# Designing a minibinder against an RNA 2',3'-cyclic phosphodiesterase

A tryptophan near the end of the target chain sits at the binding site, close to a pair of arginines. The target is the RNA 2',3'-cyclic phosphodiesterase of Psychrilyobacter, and the binder is a helical protein of 70 residues.

Target sequence: MESENKKDLYFIGILPPENLLAEIKKFKKACMKKFNSKRALRLPAHITLVSPFHSEEEKIISLKSALKETLKKDIAVVLNGFSYFGKRVIYIAVEENKELLRLKKNVDDEISKEHKIKSKEADFIPHITIASKDLTEENFTLAWEYFKDIEYKKKFKAEKIIIFKLKDSGWEKFISL

Starting binder: NLDEEFSDREREELEDLLEFFEEQGENMSEEELEEYFGEIMRDIFENMDPKFAKKFLAYIYKAIKKLLAR

Modelled complex:
Amino acid sequence: MESENKKDLYFIGILPPENLLAEIKKFKKACMKKFNSKRALRLPAHITLVSPFHSEEEKIISLKSALKETLKKDIAVVLNGFSYFGKRVIYIAVEENKELLRLKKNVDDEISKEHKIKSKEADFIPHITIASKDLTEENFTLAWEYFKDIEYKKKFKAEKIIIFKLKDSGWEKFISL
Amino acid sequence: NLDEEFSDREREELEDLLEFFEEQGENMSEEELEEYFGEIMRDIFENMDPKFAKKFLAYIYKAIKKLLAR
């Protein structure tokens, strides 16, 4: 019997290397301990390229070759300090990067062939979230005062695109390209 | 109250979708939010059980109203 409803949620992103993942996790833990914001700990540090969308697993697997071609060579990514969106999201900022913008555009183009998911290139602001949805306005003010002057500048090569799949246990790496 | 309307798995999925949507939407105009909501609505209605899809979209619509009130 074939399951017609075997569609799951996927999202696509870039991960820093393990040493940076560990450093950024410390920032997320500070948010949990000092500002009662823990939801960002549900995922490793990442830069989101494509927000969650439903797909059959077979269709995701069929995209591997095309998505691998979107990252033809490593992209030098520079993390530089902290910033925010609204009064809720605190993130590590990514310095302007035309190669990363081009990657975002090319990934969107490949995904849109099978899924009706669009993102405007001009609105893409790459970032690594450390506090988000469960950050109150009051705690946002405190957290921003804590992070705004912290110097954090790191470089890494984005060598792989990661496709995450939502399972009962949470988000898991499904495909590393 | 999400606990009374959804199973634990459904609640986690909704909260994750809301988090991505709200984060992405913070940088959008009203017109862009309406377009993005349309994309999400299509994805949800095409891929989820209609009963749960209607419930999910109601919560996402509330998130849009919050973003527009900013």

The tryptophan is target W171, and the arginines are target R39 and R42. Binder helix 1 runs past them and on toward target F85, while helix 2 lies against target H54 and the loop around K118.

All structures and outcomes here are computed predictions, not measurements. Each mutant is compared with the parent sequence, the best design up to that point. Substitutions are always in the binder.

## E to R at positions 13 and 19

These substitutions are predicted to weaken binding greatly. In the parent, binder E13 hydrogen-bonds to target H54, and binder E19 forms a salt bridge with target R39. The mutant cannot be placed reliably on the target. Charge repulsion at position 19 is plausible, but either change could be responsible.

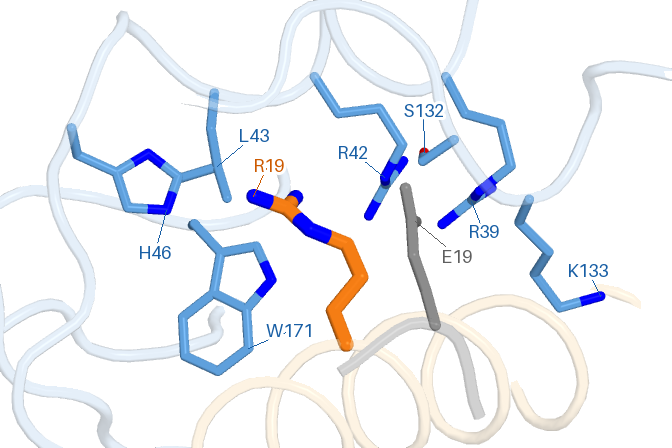
E to R at position 19, overlaid on the parent pose near target R39, R42 and K133, with the old side chain gray, the new one orange and target residues blue. Each close-up shows one of several predicted models, with close polar atoms joined by dashes; some don't hold up in repeat predictions, and the text doesn't count them.

## E to Y at position 12, D to L at position 16

When this pair enters the parent sequence, predicted binding weakens. Both original acids form salt bridges with target R39 and R42. Their replacements rest against target L166, and binder L16 also touches target W171. The nonpolar contact apparently does not repay the lost charge pairing.

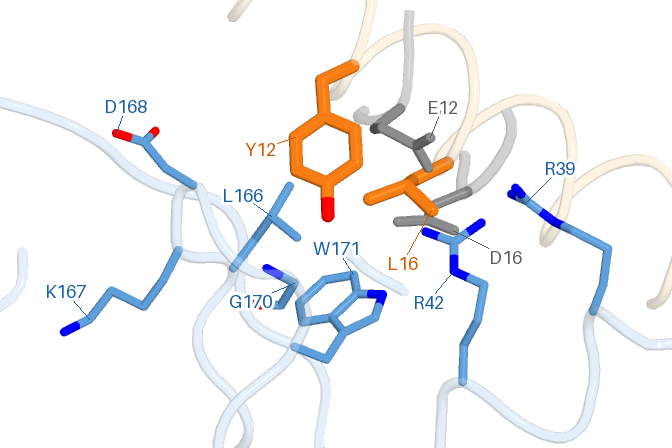
E to Y at position 12 and D to L at position 16, with target R39, R42, L166 and W171.

## E to Y at position 26, N to A at position 27

This mutant looks like a better binder than its parent in the prediction. Binder Y26 gives up a salt bridge with target R88 and lies against target F85 and G86, while binder A27 keeps the contact with target I125. A ring may suit this aromatic patch, though the credit cannot be divided. Both substitutions carry forward.

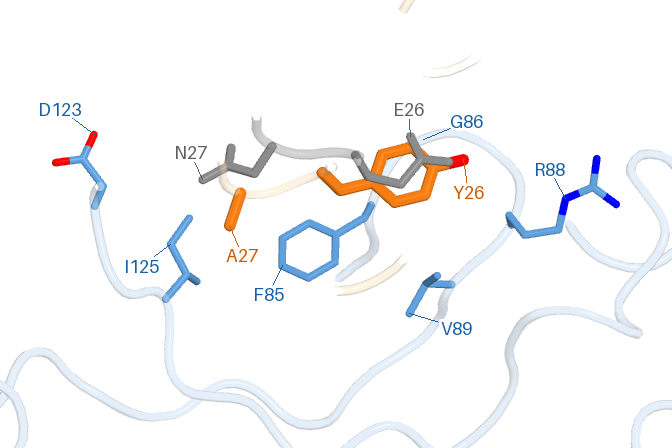
E to Y at position 26 and N to A at position 27, with target F85, G86, R88 and I125.

## Y to M at position 26, D to Y at position 43

Together these sharply weaken predicted binding, and no dependable bound structure emerges. The mutant removes both the ring beside target F85 and binder D43, which hydrogen-bonds to the backbone and side chain of target H54. A bulky tyrosine may fit that polar spot poorly.

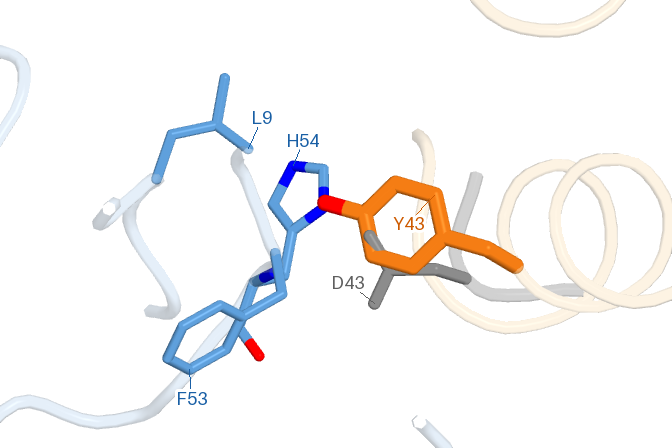
D to Y at position 43, overlaid on the parent pose near target F53 and H54.

## F to E at position 20, Y to F at position 26

With these substitutions, modelled binding is much weaker. Binder F20 nestles among target F11, T48, S51 and P52. Glutamate hydrogen-bonds to S51 but loses F11 and T48. Binder F26 retains the tyrosine's contacts, so the likelier cause is a charge placed in a largely nonpolar pocket.

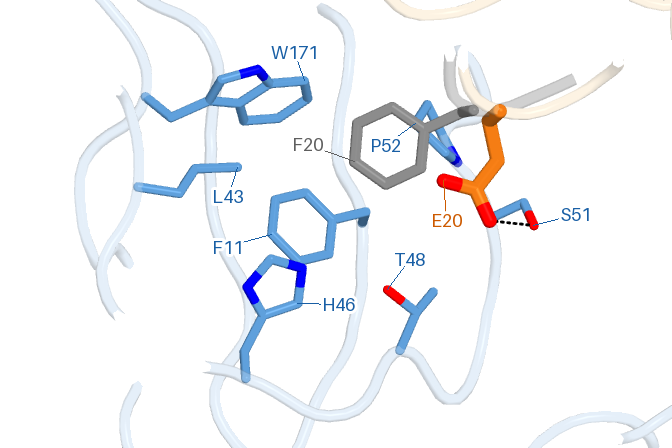
F to E at position 20, with target F11, T48, S51 and P52.

## E to M at position 39, D to F at position 43

This mutant is predicted to bind far worse than its parent, and its position on the target is uncertain. In the parent, binder E39 bonds to the backbone of target K118 and pairs with target K120. Phenylalanine at position 43, like the earlier tyrosine, cannot reproduce the aspartate's hydrogen bonds to target H54.

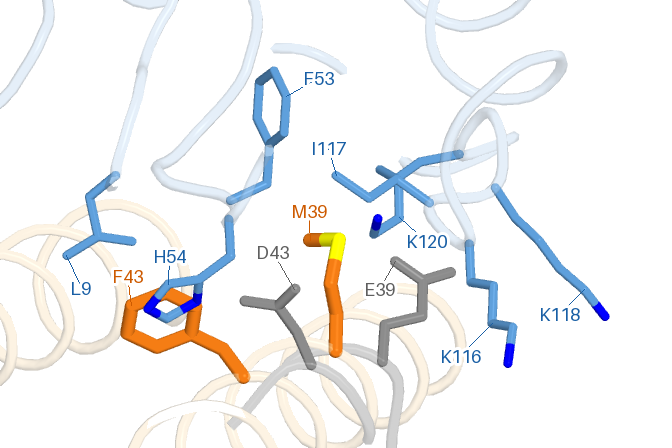
E to M at position 39 and D to F at position 43, overlaid on the parent pose near target H54, K118 and K120.

## A to V at position 27, N to E at position 47

These changes greatly reduce predicted binding. Binder V27 touches target F85 as well as I125. At position 47, asparagine hydrogen-bonds to target K7 and rests on H54, whereas glutamate only grazes K7 despite its opposite charge. These modest shifts do not clearly explain so large a drop.

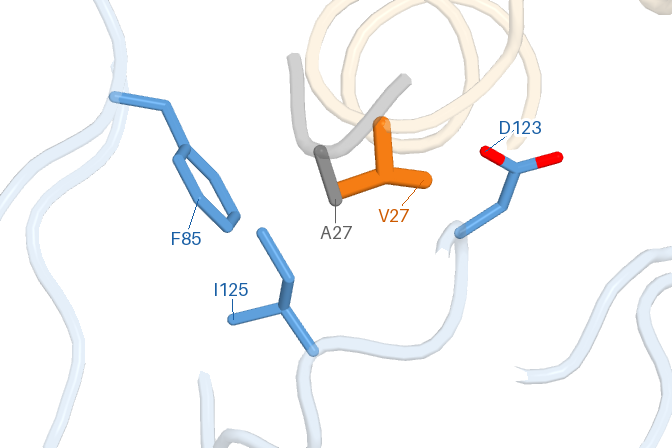
A to V at position 27, with target F85 and I125.

## D to Y at position 16, R to Q at position 42

When these are introduced, predicted binding is essentially unchanged. Binder Y16 loses the aspartate's salt bridges, but hydrogen-bonds to target R42 and covers target L166 and W171, perhaps an even trade. Binder Q42 sits closer to target K116 than the arginine does and may also compensate. The parent is retained.

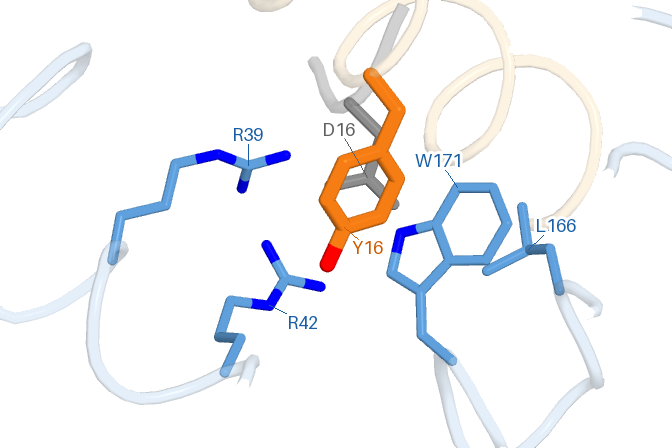
D to Y at position 16, with target R39, R42, L166 and W171.

## D to E at position 16

The glutamate mutant is modelled as a better binder than its parent. It keeps the salt bridges with target R39 and R42 and the hydrogen bond to W171, and now also packs against target R42, L166 and W171. The extra methylene appears to add packing without sacrificing charge. This substitution carries forward.

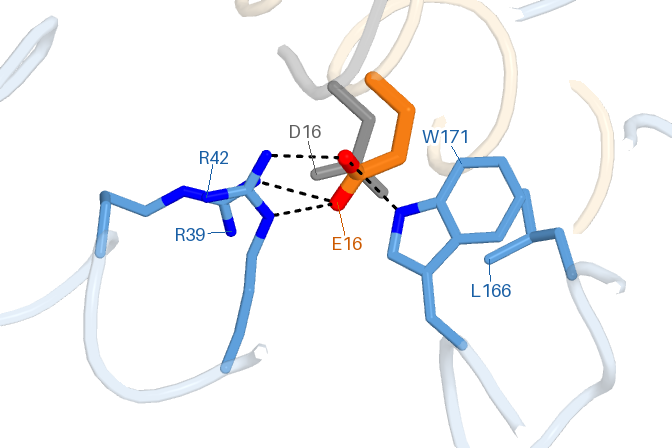
D to E at position 16, with target R39, R42, L166 and W171.

## E to Q at position 16, E to D at position 35

This pair weakens predicted binding. Binder Q16 still contacts target L166 and W171, but its neutral amide forms no salt bridge with the arginines. Binder D35 makes closer contact with target K120. Because glutamine nearly matches glutamate in shape, the lost charge is the likelier explanation.

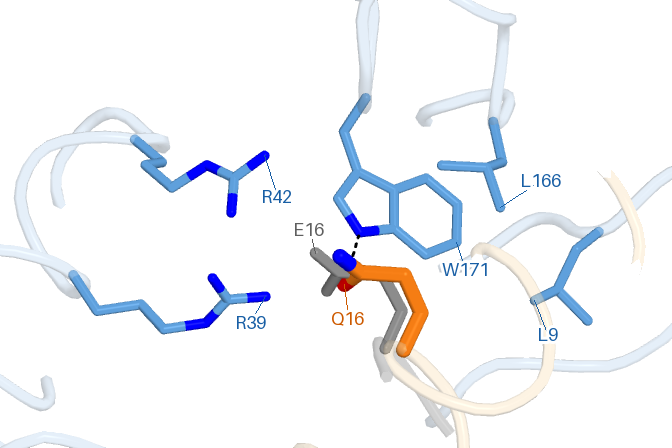
E to Q at position 16, with target R39, R42, L166 and W171.

## E to R at position 19, E to D at position 31

With this pair in place, expected binding falls steeply, and no trustworthy complex is obtained. Binder E31 has no lasting target contact, whereas binder E19 now pairs with target R39 and R42 and hydrogen-bonds to S132. Suspicion therefore falls on setting an arginine against arginines.

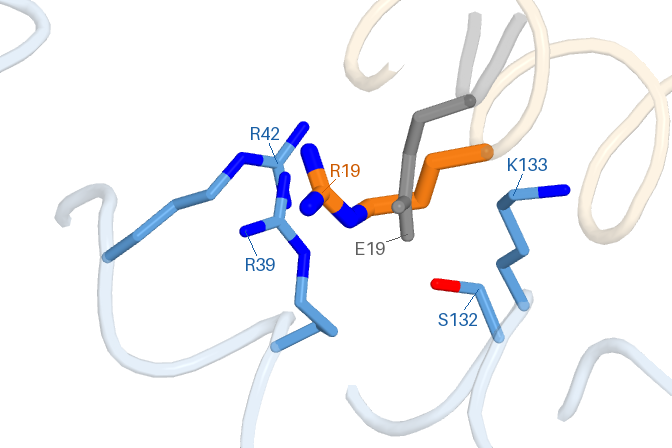
E to R at position 19, overlaid on the parent pose near target R39, R42, S132 and K133.

## E to L at position 16, F to S at position 20

This mutant looks like a far worse binder in the model. Binder L16 retains only its packing against target W171. Binder S20 reaches target S51 and P52 but loses the ring's contacts with F11, L43, T48 and W171. Lost salt bridges and an underfilled pocket probably both contribute.

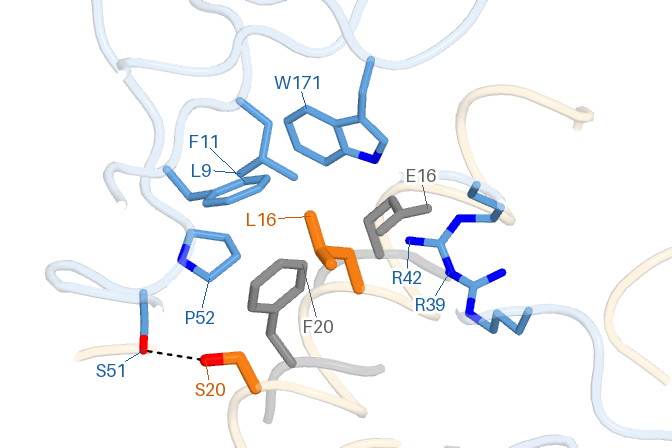
E to L at position 16 and F to S at position 20, with target F11, R39, R42, P52 and W171.

## E to R at positions 19 and 32

These substitutions are predicted to weaken binding. Binder R32 removes a clash of charges with target D123 and hydrogen-bonds to the backbone of target K118. Binder R19, however, loses the glutamate's salt bridges and sits near the positive target R39. That cost seems to outweigh any gain at position 32.

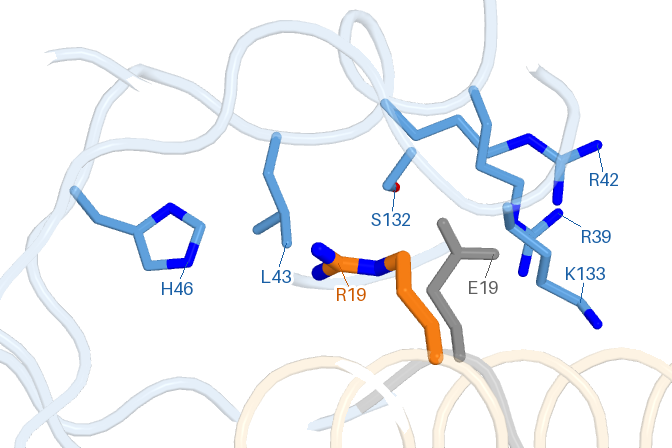
E to R at position 19, with target R39, R42, S132 and K133.

## F to M at position 20

When methionine replaces this phenylalanine, predicted binding is greatly weakened. Binder M20 touches target S51 and P52 but loses F11, L43, T48 and W171. This change is made alone, and it suggests that hydrophobicity is not enough: the pocket seems to need the breadth of a ring.

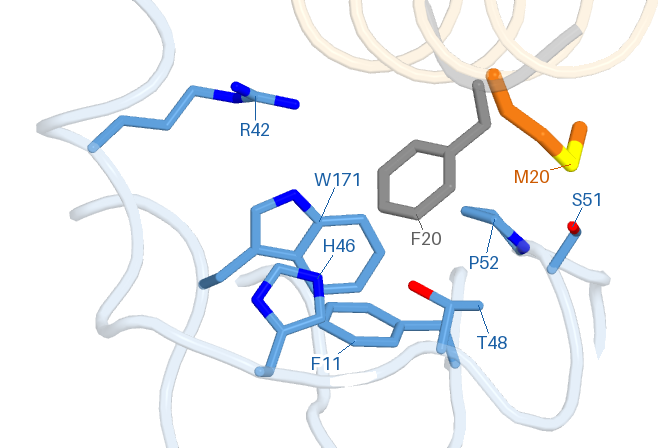
F to M at position 20, with target F11, T48, S51, P52 and W171.

## E to R at position 12, E to M at position 39

In the prediction, this mutant binds neither better nor worse than its parent. Binder R12 gains a salt bridge with target D168, but binder R9 loses its own to the same residue. Binder M39 shifts from target K118 to F53 and I117. Gains and losses may cancel, and the parent stays.

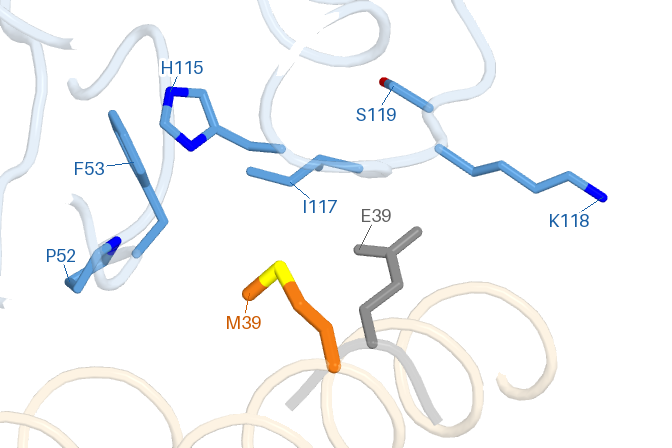
E to M at position 39, with target F53, I117 and K118.

## E to R at position 12, M to T at position 48

This pair strengthens predicted binding. Binder R12 leaves target L166 and again takes over the salt bridge with target D168. Binder T48, in the loop after helix 2, touches target H54 just as methionine does. The previous mutant shares R12, so threonine or the retained binder E39 may matter, though the contacts do not show how. Both substitutions carry forward.

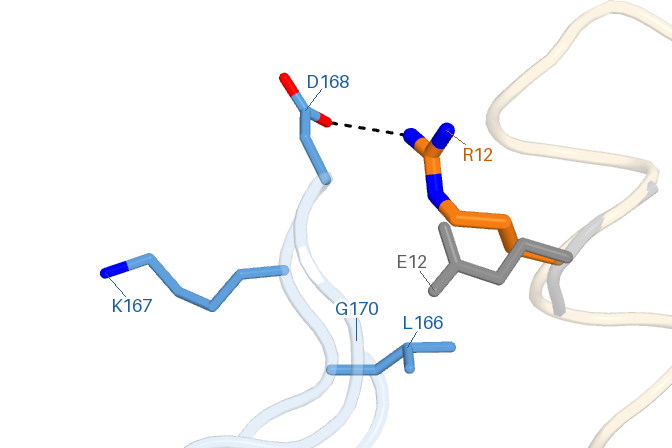
E to R at position 12, with target L166, K167 and D168.

## Q to Y at position 24, R to M at position 42

Once these enter the parent, modelled binding is far weaker. Binder Q24 only brushes target T48 and S51, whereas tyrosine presses against target T48 and H127, and binder F20 loses contact with target W171. Binder position 42 stays marginal at target K116. The added bulk may unseat helix 1.

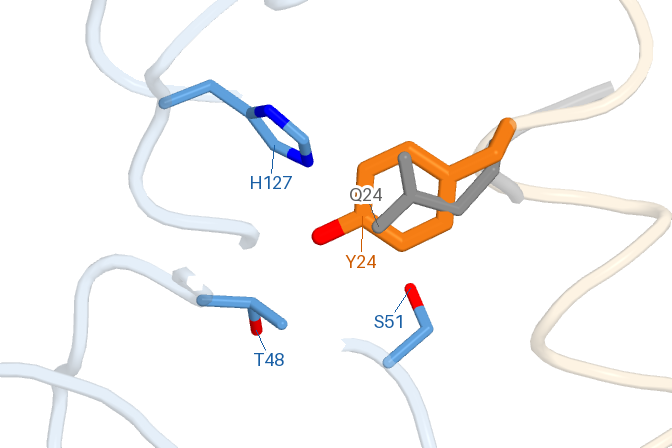
Q to Y at position 24, with target T48, S51 and H127.

## E to K at position 19, E to L at position 23

This mutant is expected to bind much worse than its parent and has no reliably predicted placement. Lysine brings positive charge toward target R39 and R42. Leucine cannot make the hydrogen bonds that binder E23 forms with target H127 and T129. Either change could be damaging.

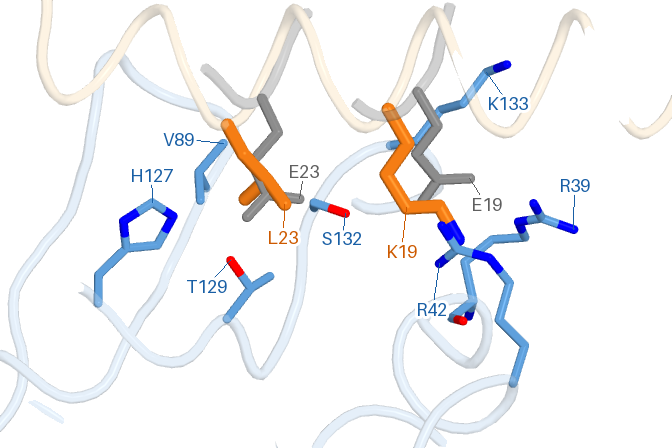
E to K at position 19 and E to L at position 23, overlaid on the parent pose near target R39, R42, H127 and T129.

## What this target wants from a binder

The best design carries E to R at position 12, D to E at position 16, E to Y at position 26, N to A at position 27 and M to T at position 48. It is predicted to bind far better than the starting design, with a confidently modelled interface.

Final binder: NLDEEFSDRERRELEELLEFFEEQGYAMSEEELEEYFGEIMRDIFENTDPKFAKKFLAYIYKAIKKLLAR

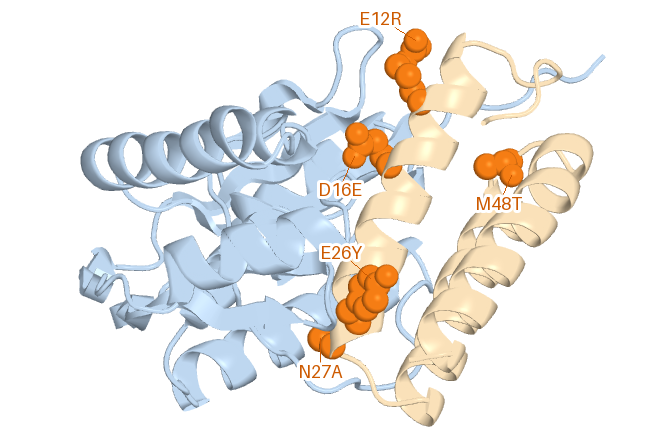
The final complex, with the target pale blue, the binder pale orange and side chains that differ from the start as orange spheres.

The predictions favor an interface carried mainly by helix 1. Single substitutions give the firmest lessons: binder position 16 prefers glutamate to aspartate beside target R39, R42 and W171, and position 20 prefers phenylalanine to methionine against target F11, P52 and W171.

Paired substitutions give more tentative guidance. They favor an acid at binder position 19 facing the arginines, and tyrosine at 26 with alanine at 27 beside target F85. Arginine at 12, facing target D168, helps when accompanied by threonine at 48. They also favor keeping binder E23 for target H127 and T129, D43 for target H54, and N47 for target K7.

The changes to avoid, according to these predictions, are positive charge at binder position 19, loss of the ring at 20, and bulky aromatics at 24 or 43.